# A nanobody against an AraC/XylS-type helix-turn-helix protein

The target was an HTH araC/xylS-type domain-containing protein from Pseudomonadota.

Target sequence: MSRREFQRVRDYCYAHLGQPLSLQTLATLCGLSRFQFLRRFQQHTGMTPHAWLKRLRLEQACRLLSRPEYSVAQVAAEVGFYDQSHFSRAFRQAFAVAPSAW

Starting nanobody, numbered sequentially along the chain: QVQLVESGGGLVQPGGSLRLSCAASGFTLSSLLTYWVRQAPGKGPEWLSHMWPDGSNIKYTDSVKGRFTISRDNAKNTLYLQMNSLKPDDTAVYYCVAIDFGGPRLGYWGQGTQVTVSS

Here is the predicted structure of the unmutated complex.
């Protein structure tokens, strides 16, 4: 996977974080089959596309939580988690701190 | 090739001070979100403070606010934690962590440095 192909996937994911994202859509951005995309993405990142996207959503959550106008519930929804409980558990797992304390 | 190395820990009296250092090699700290975490014996990890790449939005956990100061020297590629008014409850292994947002890589952790505050 080239640097330009990775940046295209990353930029698309950032623009659509609050929405469901399919492996097919990401593969199409690179002109690859789903299988080729999965393999090349994992070689480049060391992660599956799904795991990487979950991490990206949590990292974007860190940025939003730094702003006083955002509640934990609002951040969870904004970055594409269905509910606050799931978001809070995933965030704590990733960062060793509750989202409310970030 | 990519490393974070903490140093500056040790034994100190209550009320004393220490400055922890976290030297990075293989990447530029000022391009990453960086933070300090500590882990006391028998407890889970506790986030202490973070600093964004541009040096903005510095935050502290309530238990260290006013006593600890996070800082970064970009020329030395080093993150610092100045710890003043140390208490026995501050006894822990201290880790620095760096996160490369939007990059292909996972976050990086140091090995930790022991701080012991003993009366």
């Amino acid at each position: 996977m080239s640097r330009r192909e990775f940046q295209r996937v990353r930029d698309y994911c950032y623009a659509h974080l609050g929405q469901p994202l399919s492996l097919q859509t990401l593969a199409t951005l690179c002109g690859l089959s789903r299988f080729q995309f999965l393999r090349r993405f994992q070689q480049h990142t060391g992660m599956t596309p799904h795991a990487w996207l979950k991490r990206l959503r949590l990292e974007q959550a860190c940025r939003l939580l730094s702003r006083p106008e955002y509640s934990v519930a609002q951040v969870a929804a904004e970055v594409g988690f269905y509910d606050q409980s799931h978001f809070s558990r995933a965030f704590r797992q990733a960062f060793a701190v509750a989202p409310s304390a970030w | 090739q990519v490393q974070l190395v903490e140093s500056g820990g040790g034994l100190v009296q209550p009320g004393g001070s220490l400055r922890l250092s976290c030297a990075a090699s293989g990447f530029t700290l000022s391009s990453l979100l960086t933070y300090w975490v500590r882990q006391a014996p028998g407890k889970g990890p506790e986030w202490l403070s973070h600093m964004w790449p541009d040096g903005s939005n510095i935050k502290y956990t309530d238990s260290v606010k006013g006593r600890f100061t996070i800082s970064r020297d970009n020329a030395k590629n080093t993150l610092y934690l100045q710890m003043n008014s140390l208490k026995p409850d501050d006894t822990a292994v201290y880790y620095c962590v760096a996160i490369d947002f939007g990059g292909p890589r996972l976050g990086y952790w140091g090995q930790g440095t022991q701080v012991t505050v003993s009366s």

All structures and binding effects described here were predicted, and none was measured.

## The CDR3 loop

By the model's reckoning, the L106F design was a stronger binder than its parent, the starting nanobody. In CDR3, Leu106 had rested on the target's Met47, whereas Phe106 lay against the target's Arg55, Ala94 and Phe95, a largely nonpolar surface that plausibly suited a flat ring. The pose shifted too: the binder's Tyr35 gained a hydrogen bond to the target's Phe95 backbone, and the binder's Gly103 switched its backbone hydrogen bond from the target's Trp52 to Arg55. This design became the parent.

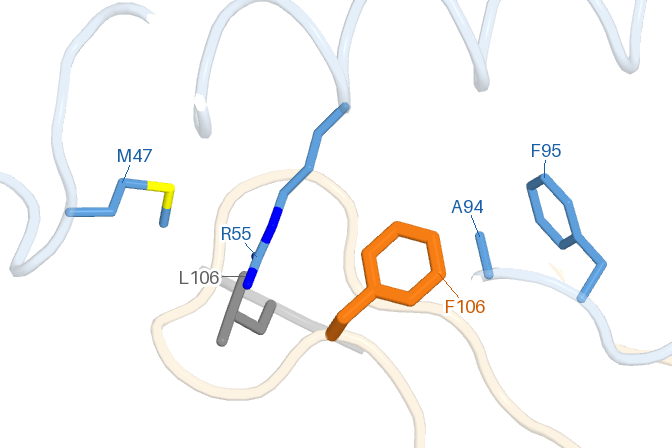
L106F with the target's Met47, Arg55, Ala94 and Phe95, showing the old side chain in gray, the new one in orange and target residues in blue. Each close-up shows one of several predicted models, with close polar atoms joined by dashes; some don't hold up in repeat predictions, and the text doesn't count them.

For G102L, the computed verdict was stabilizing for binding. The binder's Gly102 had only grazed the target's Met47, but Leu102 packed against the target's Trp52 and Leu56. Glycine has no side chain to bury, so leucine probably covered hydrophobic surface that had gone unused. The mutation was carried forward.

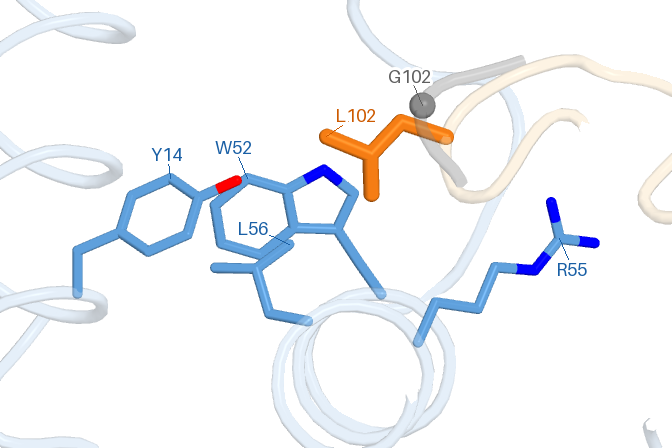
G102L with the target's Tyr14, Trp52, Arg55 and Leu56.

## CDR1 and CDR2

With S31K+K59F, predicted binding came out far weaker than for the parent. The binder's Ser31, in CDR1, had made no lasting contact, while its Lys59, in CDR2, had lain against the target's Trp102 and hydrogen-bonded to that residue's backbone. A phenylalanine side chain cannot make that bond. However, the design could not be placed confidently, and this pair alone could not show which mutation mattered.

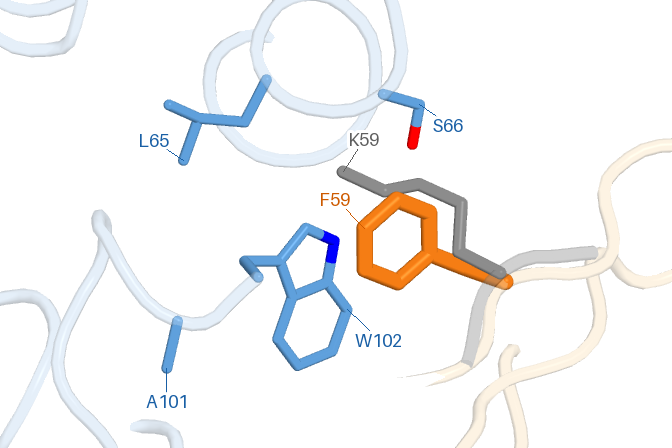
K59F laid onto the parent's pose, with the target's Leu65, Ser66, Ala101 and Trp102.

K59F+D100N was evaluated for its effect on binding, and the prediction was strongly unfavorable. The binder's Asp100, in CDR3, had only brushed the target's Arg55, and asparagine removed its charge. Again no reliable pose emerged, and suspicion fell on the mutation the two designs shared.

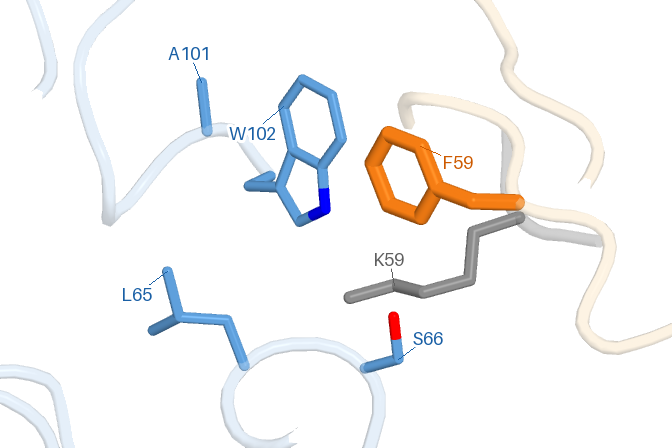
K59F overlaid on the parent's pose, near the target's Leu65, Ser66, Ala101 and Trp102.

As for N57S, modelled binding was essentially unaffected. Neither asparagine nor serine at this CDR2 position touched the target consistently, so exchanging one small polar side chain for another probably had little to disturb. The parent was kept.

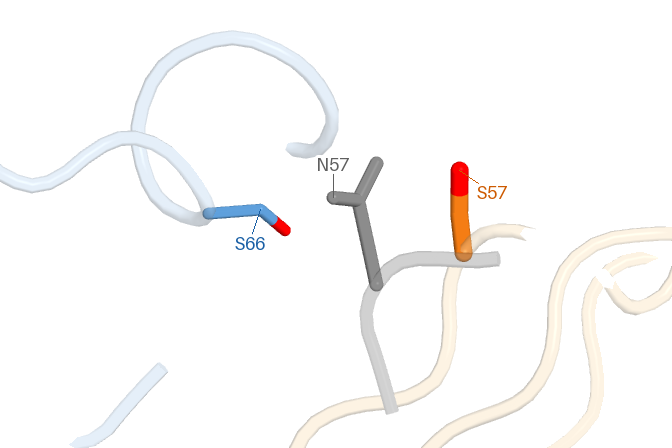
N57S with the target's Ser66.

With L33P+W52Y, the binder was predicted to hold the target far less firmly. Its Leu33 in CDR1 had leaned on the target's Trp102, and its Trp52 in CDR2 on the target's Cys62 and Arg63. Proline constrains the backbone and tyrosine offers a smaller ring system. Either could have contributed, and the design had no dependable pose to examine.

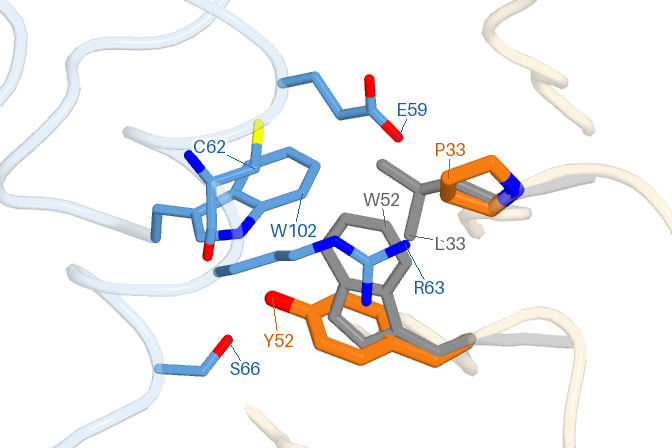
L33P+W52Y laid onto the parent's pose, with the target's Glu59, Cys62, Arg63, Ser66 and Trp102.

In the model, K59F alone made a much weaker binder than the parent, again without a trustworthy pose. This single mutation was therefore enough to account for both earlier results that included it. In this parent, the binder may have depended on Lys59's hydrogen bond to the target's Trp102, or lacked room for a rigid ring.

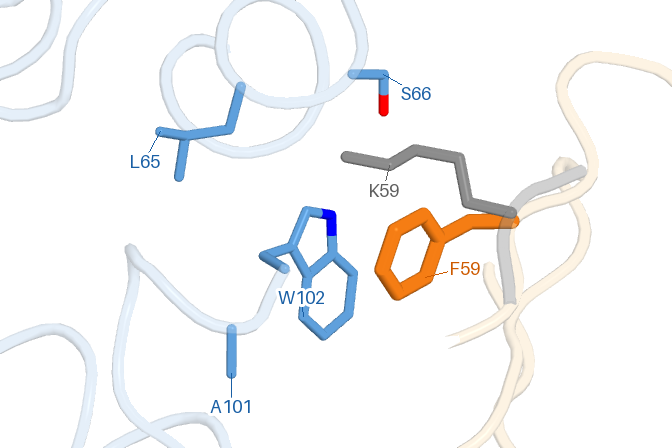
K59F alone on the parent's pose, with the target's Leu65, Ser66, Ala101 and Trp102.

## The side chains of CDR3

The computed verdict on L102R was strongly destabilizing. The binder's Leu102 had packed against the target's Trp52 and Leu56, and the arginine design could not be positioned with confidence. A positive charge was probably unwelcome on this hydrophobic patch, especially beside the target's own Arg55.

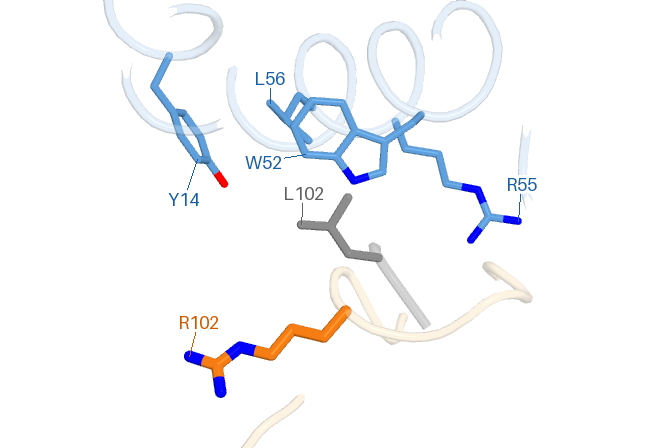
L102R laid onto the parent's pose, with the target's Tyr14, Trp52, Arg55 and Leu56.

With F106Q, predicted binding fell far below the parent's, and the pose became uncertain. The binder lost the ring that had covered the target's Arg55, Ala94 and Phe95. Since both leucine and glutamine fared worse here than phenylalanine, the site seemed to favor a broad nonpolar face.

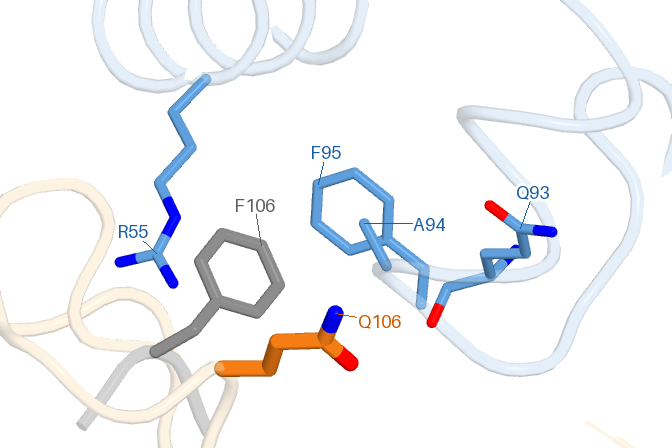
F106Q with the target's Arg55, Gln93, Ala94 and Phe95.

When W52F+I99V+P104G was evaluated, the computed call was strongly unfavorable. The mutations shrank the binder's Trp52, which had met the target's Cys62 and Arg63, and its Ile99, which had met the target's Phe95. They also replaced the binder's Pro104, only lightly touching the target's Arg55, with flexible glycine. Lost packing and a looser loop were both plausible causes, but no credible pose emerged and the effects could not be separated.

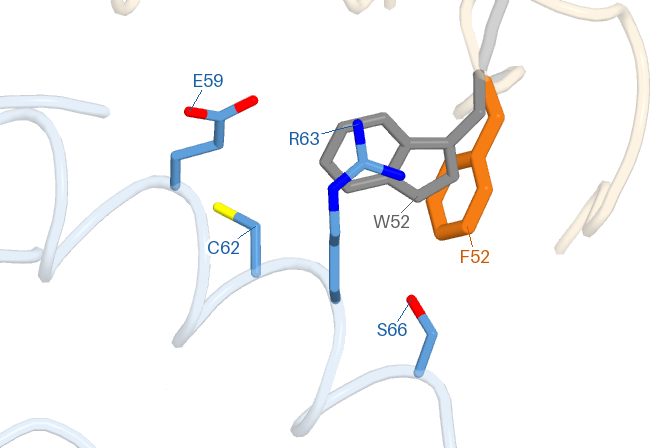
W52F laid onto the parent's pose, with the target's Glu59, Cys62, Arg63 and Ser66.

## Around the target's Phe95 and Trp102

In the case of Y35V+K59F, predicted binding improved. The binder's Tyr35, in CDR1, had packed against the target's Phe95 and Trp102 and hydrogen-bonded to the Phe95 backbone, whereas Val35 made no persistent contact. The binder's Phe59 lay on the target's Trp102 without lysine's hydrogen bond. Elsewhere, the binder's framework Trp47 reached the target's Phe95 and its Leu102 reached the target's Arg55, while its Trp109 left the target's Ala96.

Y35V thus changed how K59F fared, perhaps because removing a bulky ring let the other aromatic side chains settle against the target. Y35V was never tested alone, and the pair was carried forward together.

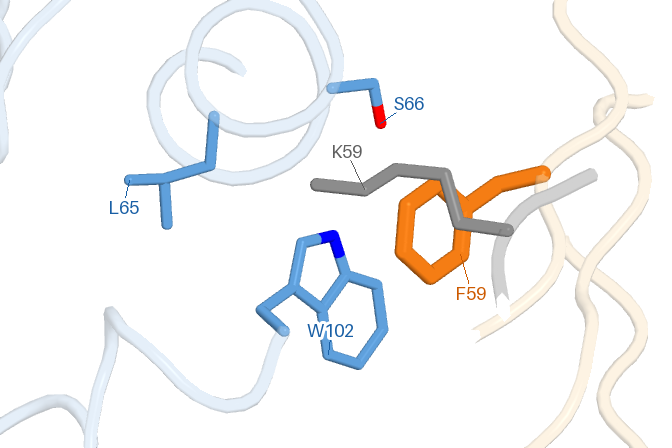
K59F with the target's Leu65, Ser66 and Trp102.

With G107N, the binder was expected to hold the target about as firmly as the new parent did. Its Gly107, in CDR3, had made no regular contact, and Asn107 just skimmed the target's Ala94. This peripheral position apparently had room for a side chain but little use for this one, and the mutation was not kept.

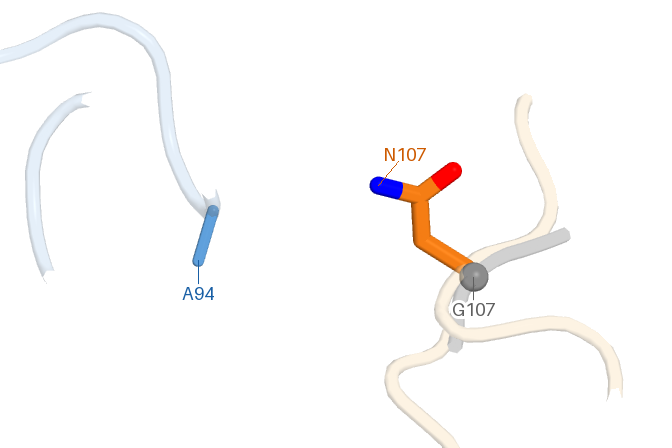
G107N with the target's Ala94.

## The helix from the target's Arg55 to Arg63

By the model's estimate, the W52Y+G103E design was a far weaker binder than the parent and had no well-defined pose. The binder's Trp52 had spanned the target's Glu59, Cys62 and Arg63, and its Gly103 backbone had hydrogen-bonded to the target's Arg55. Glutamate might seem a natural partner for arginine, but a side chain here may have crowded the loop. The smaller ring at binder position 52 was an equally possible cause.

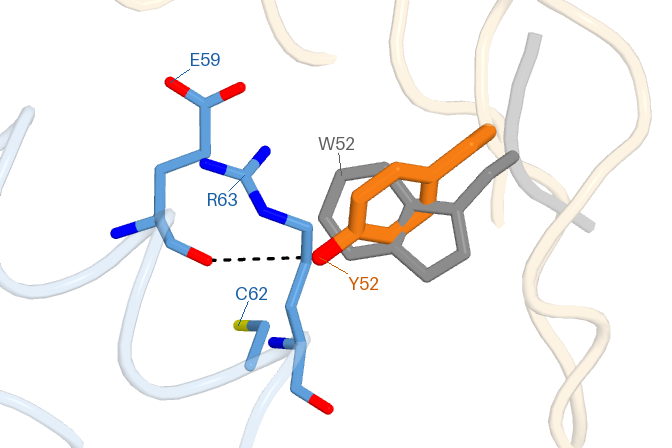
W52Y with the target's Glu59, Cys62 and Arg63.

For L33P+D100G+F106S, the predicted verdict was severely destabilizing. The design replaced the binder's Leu33, which had rested on the target's Trp102, its Asp100, at the fringe of the target's Arg55, and its Phe106, which had covered the target's Arg55, Ala94 and Phe95. The pose was unresolved. Losing the ring was a likely contributor, given F106Q, but was not isolated here.

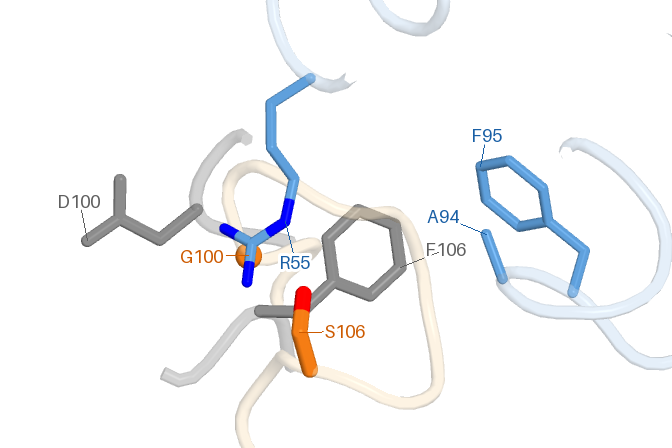
F106S and D100G laid onto the parent's pose, with the target's Arg55, Ala94 and Phe95.

With F101Y, modelled binding came out much weaker than for the parent. The binder's Phe101, in CDR3, had nestled among the target's Leu58, Glu59, Cys62 and Phe95, with its backbone hydrogen-bonded to the target's Arg55. Adding only a hydroxyl left no convincing pose, suggesting a snug, mostly nonpolar pocket with little tolerance for a polar group.

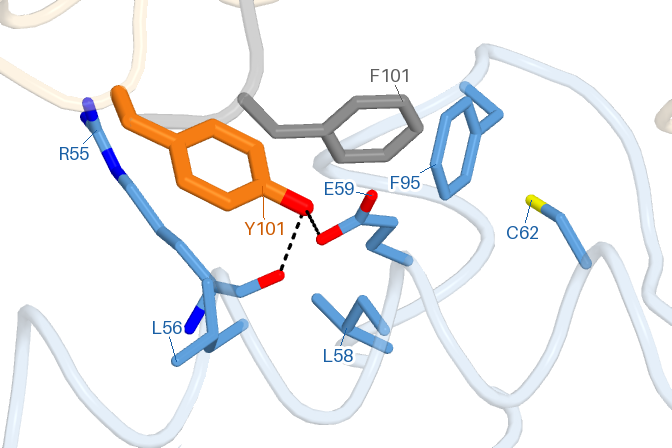
F101Y with the target's Arg55, Leu56, Leu58, Glu59, Cys62 and Phe95.

L33I+L102W+P104L was assessed next, and the prediction was strongly unfavorable. The binder's new Trp102 kept leucine's contacts with the target's Trp52, Arg55 and Leu56 and added the target's Glu59. However, the binder's Ile33 only grazed the target's Trp102, and its His50 lost a hydrogen bond to the target's Ser66. Its Leu104, like the proline before it, scarcely reached the target. These modest changes did not clearly explain so large a drop.

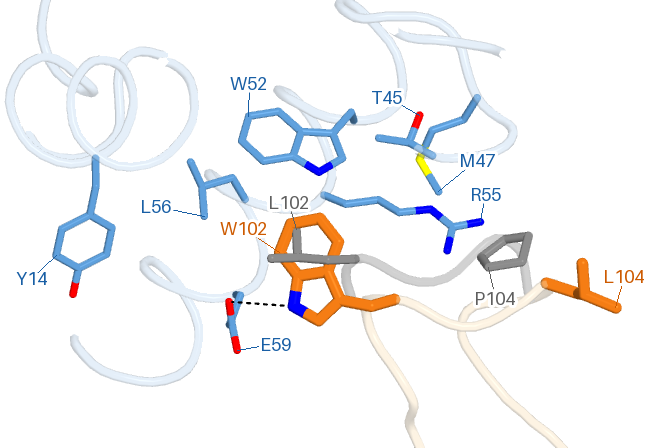
L102W and P104L with the target's Tyr14, Thr45, Met47, Trp52, Arg55, Leu56 and Glu59.

As for G55D+S56G+D100N, computed binding improved. The mutated binder residues did little directly: Asp55 brushed the target's Arg63, Gly56 stayed clear as serine had, and Asn100 remained at the fringe of the target's Arg55. However, the binder's unchanged Asp54 gained a salt bridge to the target's Arg63, while its His50 lost the hydrogen bond to the target's Ser66. The CDR2 mutations may have reshaped that turn to bring the charges together, though no single mutation could be credited. This design became the parent.

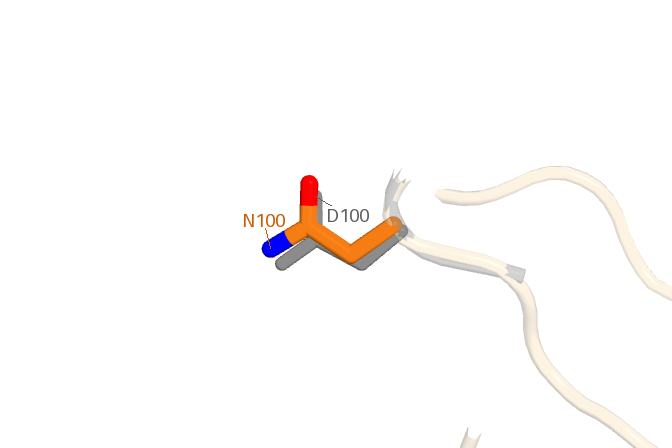
D100N, with no target residue close enough to be drawn.

With F101N, the binder was predicted to grip the target far less firmly, and it could not be placed reliably. Small, polar asparagine probably could not fill the space that the binder's Phe101 had occupied among the target's Leu58, Glu59, Cys62 and Phe95.

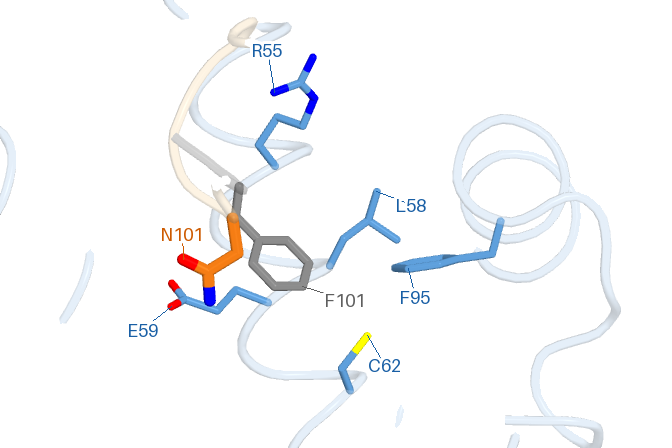
F101N laid onto the parent's pose, with the target's Arg55, Leu58, Glu59, Cys62 and Phe95.

By the model's reckoning, F101T also made a much weaker binder than the parent, with an uncertain pose. Threonine is short, branched and partly polar, and probably left the same pocket underfilled. Together with tyrosine and asparagine, it pointed to a need for both the size and the nonpolar character of phenylalanine.

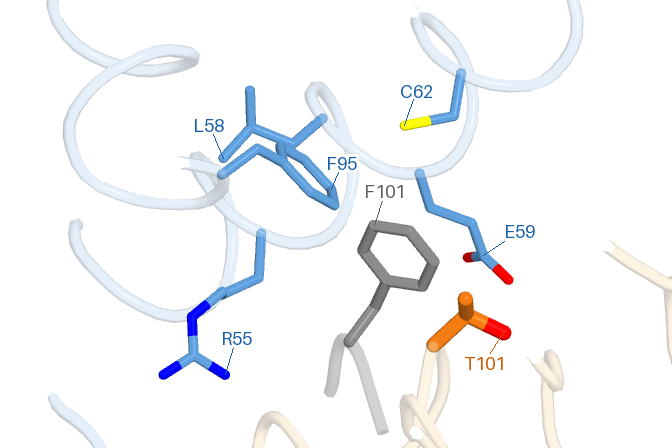
F101T laid onto the parent's pose, with the target's Arg55, Leu58, Glu59, Cys62 and Phe95.

## The whole interface

The best design combined Y35V+G55D+S56G+K59F+D100N+G102L+L106F. It was predicted to bind far better than the starting nanobody, and its interface was modelled with confidence.

Final sequence: QVQLVESGGGLVQPGGSLRLSCAASGFTLSSLLTVWVRQAPGKGPEWLSHMWPDDGNIFYTDSVKGRFTISRDNAKNTLYLQMNSLKPDDTAVYYCVAINFLGPRFGYWGQGTQVTVSS

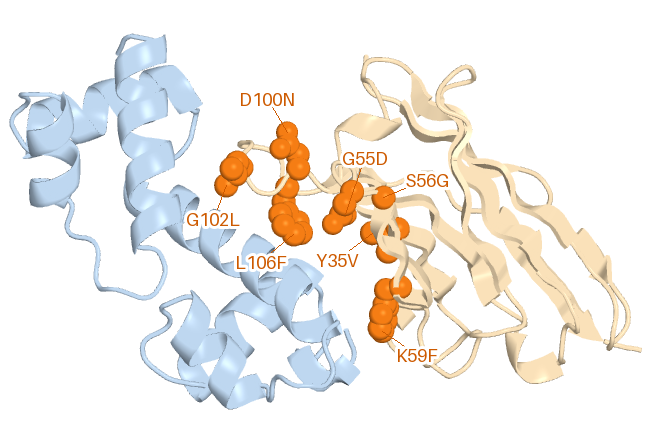
The final complex, with the target in pale blue, the binder in pale orange and side chains that differ from the start as orange spheres.

The predictions favored a hydrophobic CDR3: Phe101 in the pocket formed by the target's Leu58, Glu59, Cys62 and Phe95, Leu102 on the target's Trp52, Arg55 and Leu56, and Phe106 over the target's Arg55, Ala94 and Phe95. The backbones of the binder's Phe101 and Gly103 added hydrogen bonds to that same arginine.

Around the target's Trp102, the predictions favored a cluster of the binder's Leu33, Trp47, His50 and Phe59, with Phe59 favored only alongside the small Val35. At the target's Arg63, they favored the binder's Trp52 for packing and its Asp54 for charge pairing, while binder positions 57 and 107 were indifferent to the swaps tried.

The clearest things to avoid, by these predictions, were polar or charged side chains at binder positions 101, 102 and 106, even one added hydroxyl at 101, and Phe59 together with Tyr35. Smaller rings at binder position 52 and proline at 33 also deserved caution, though they were tested only in combinations.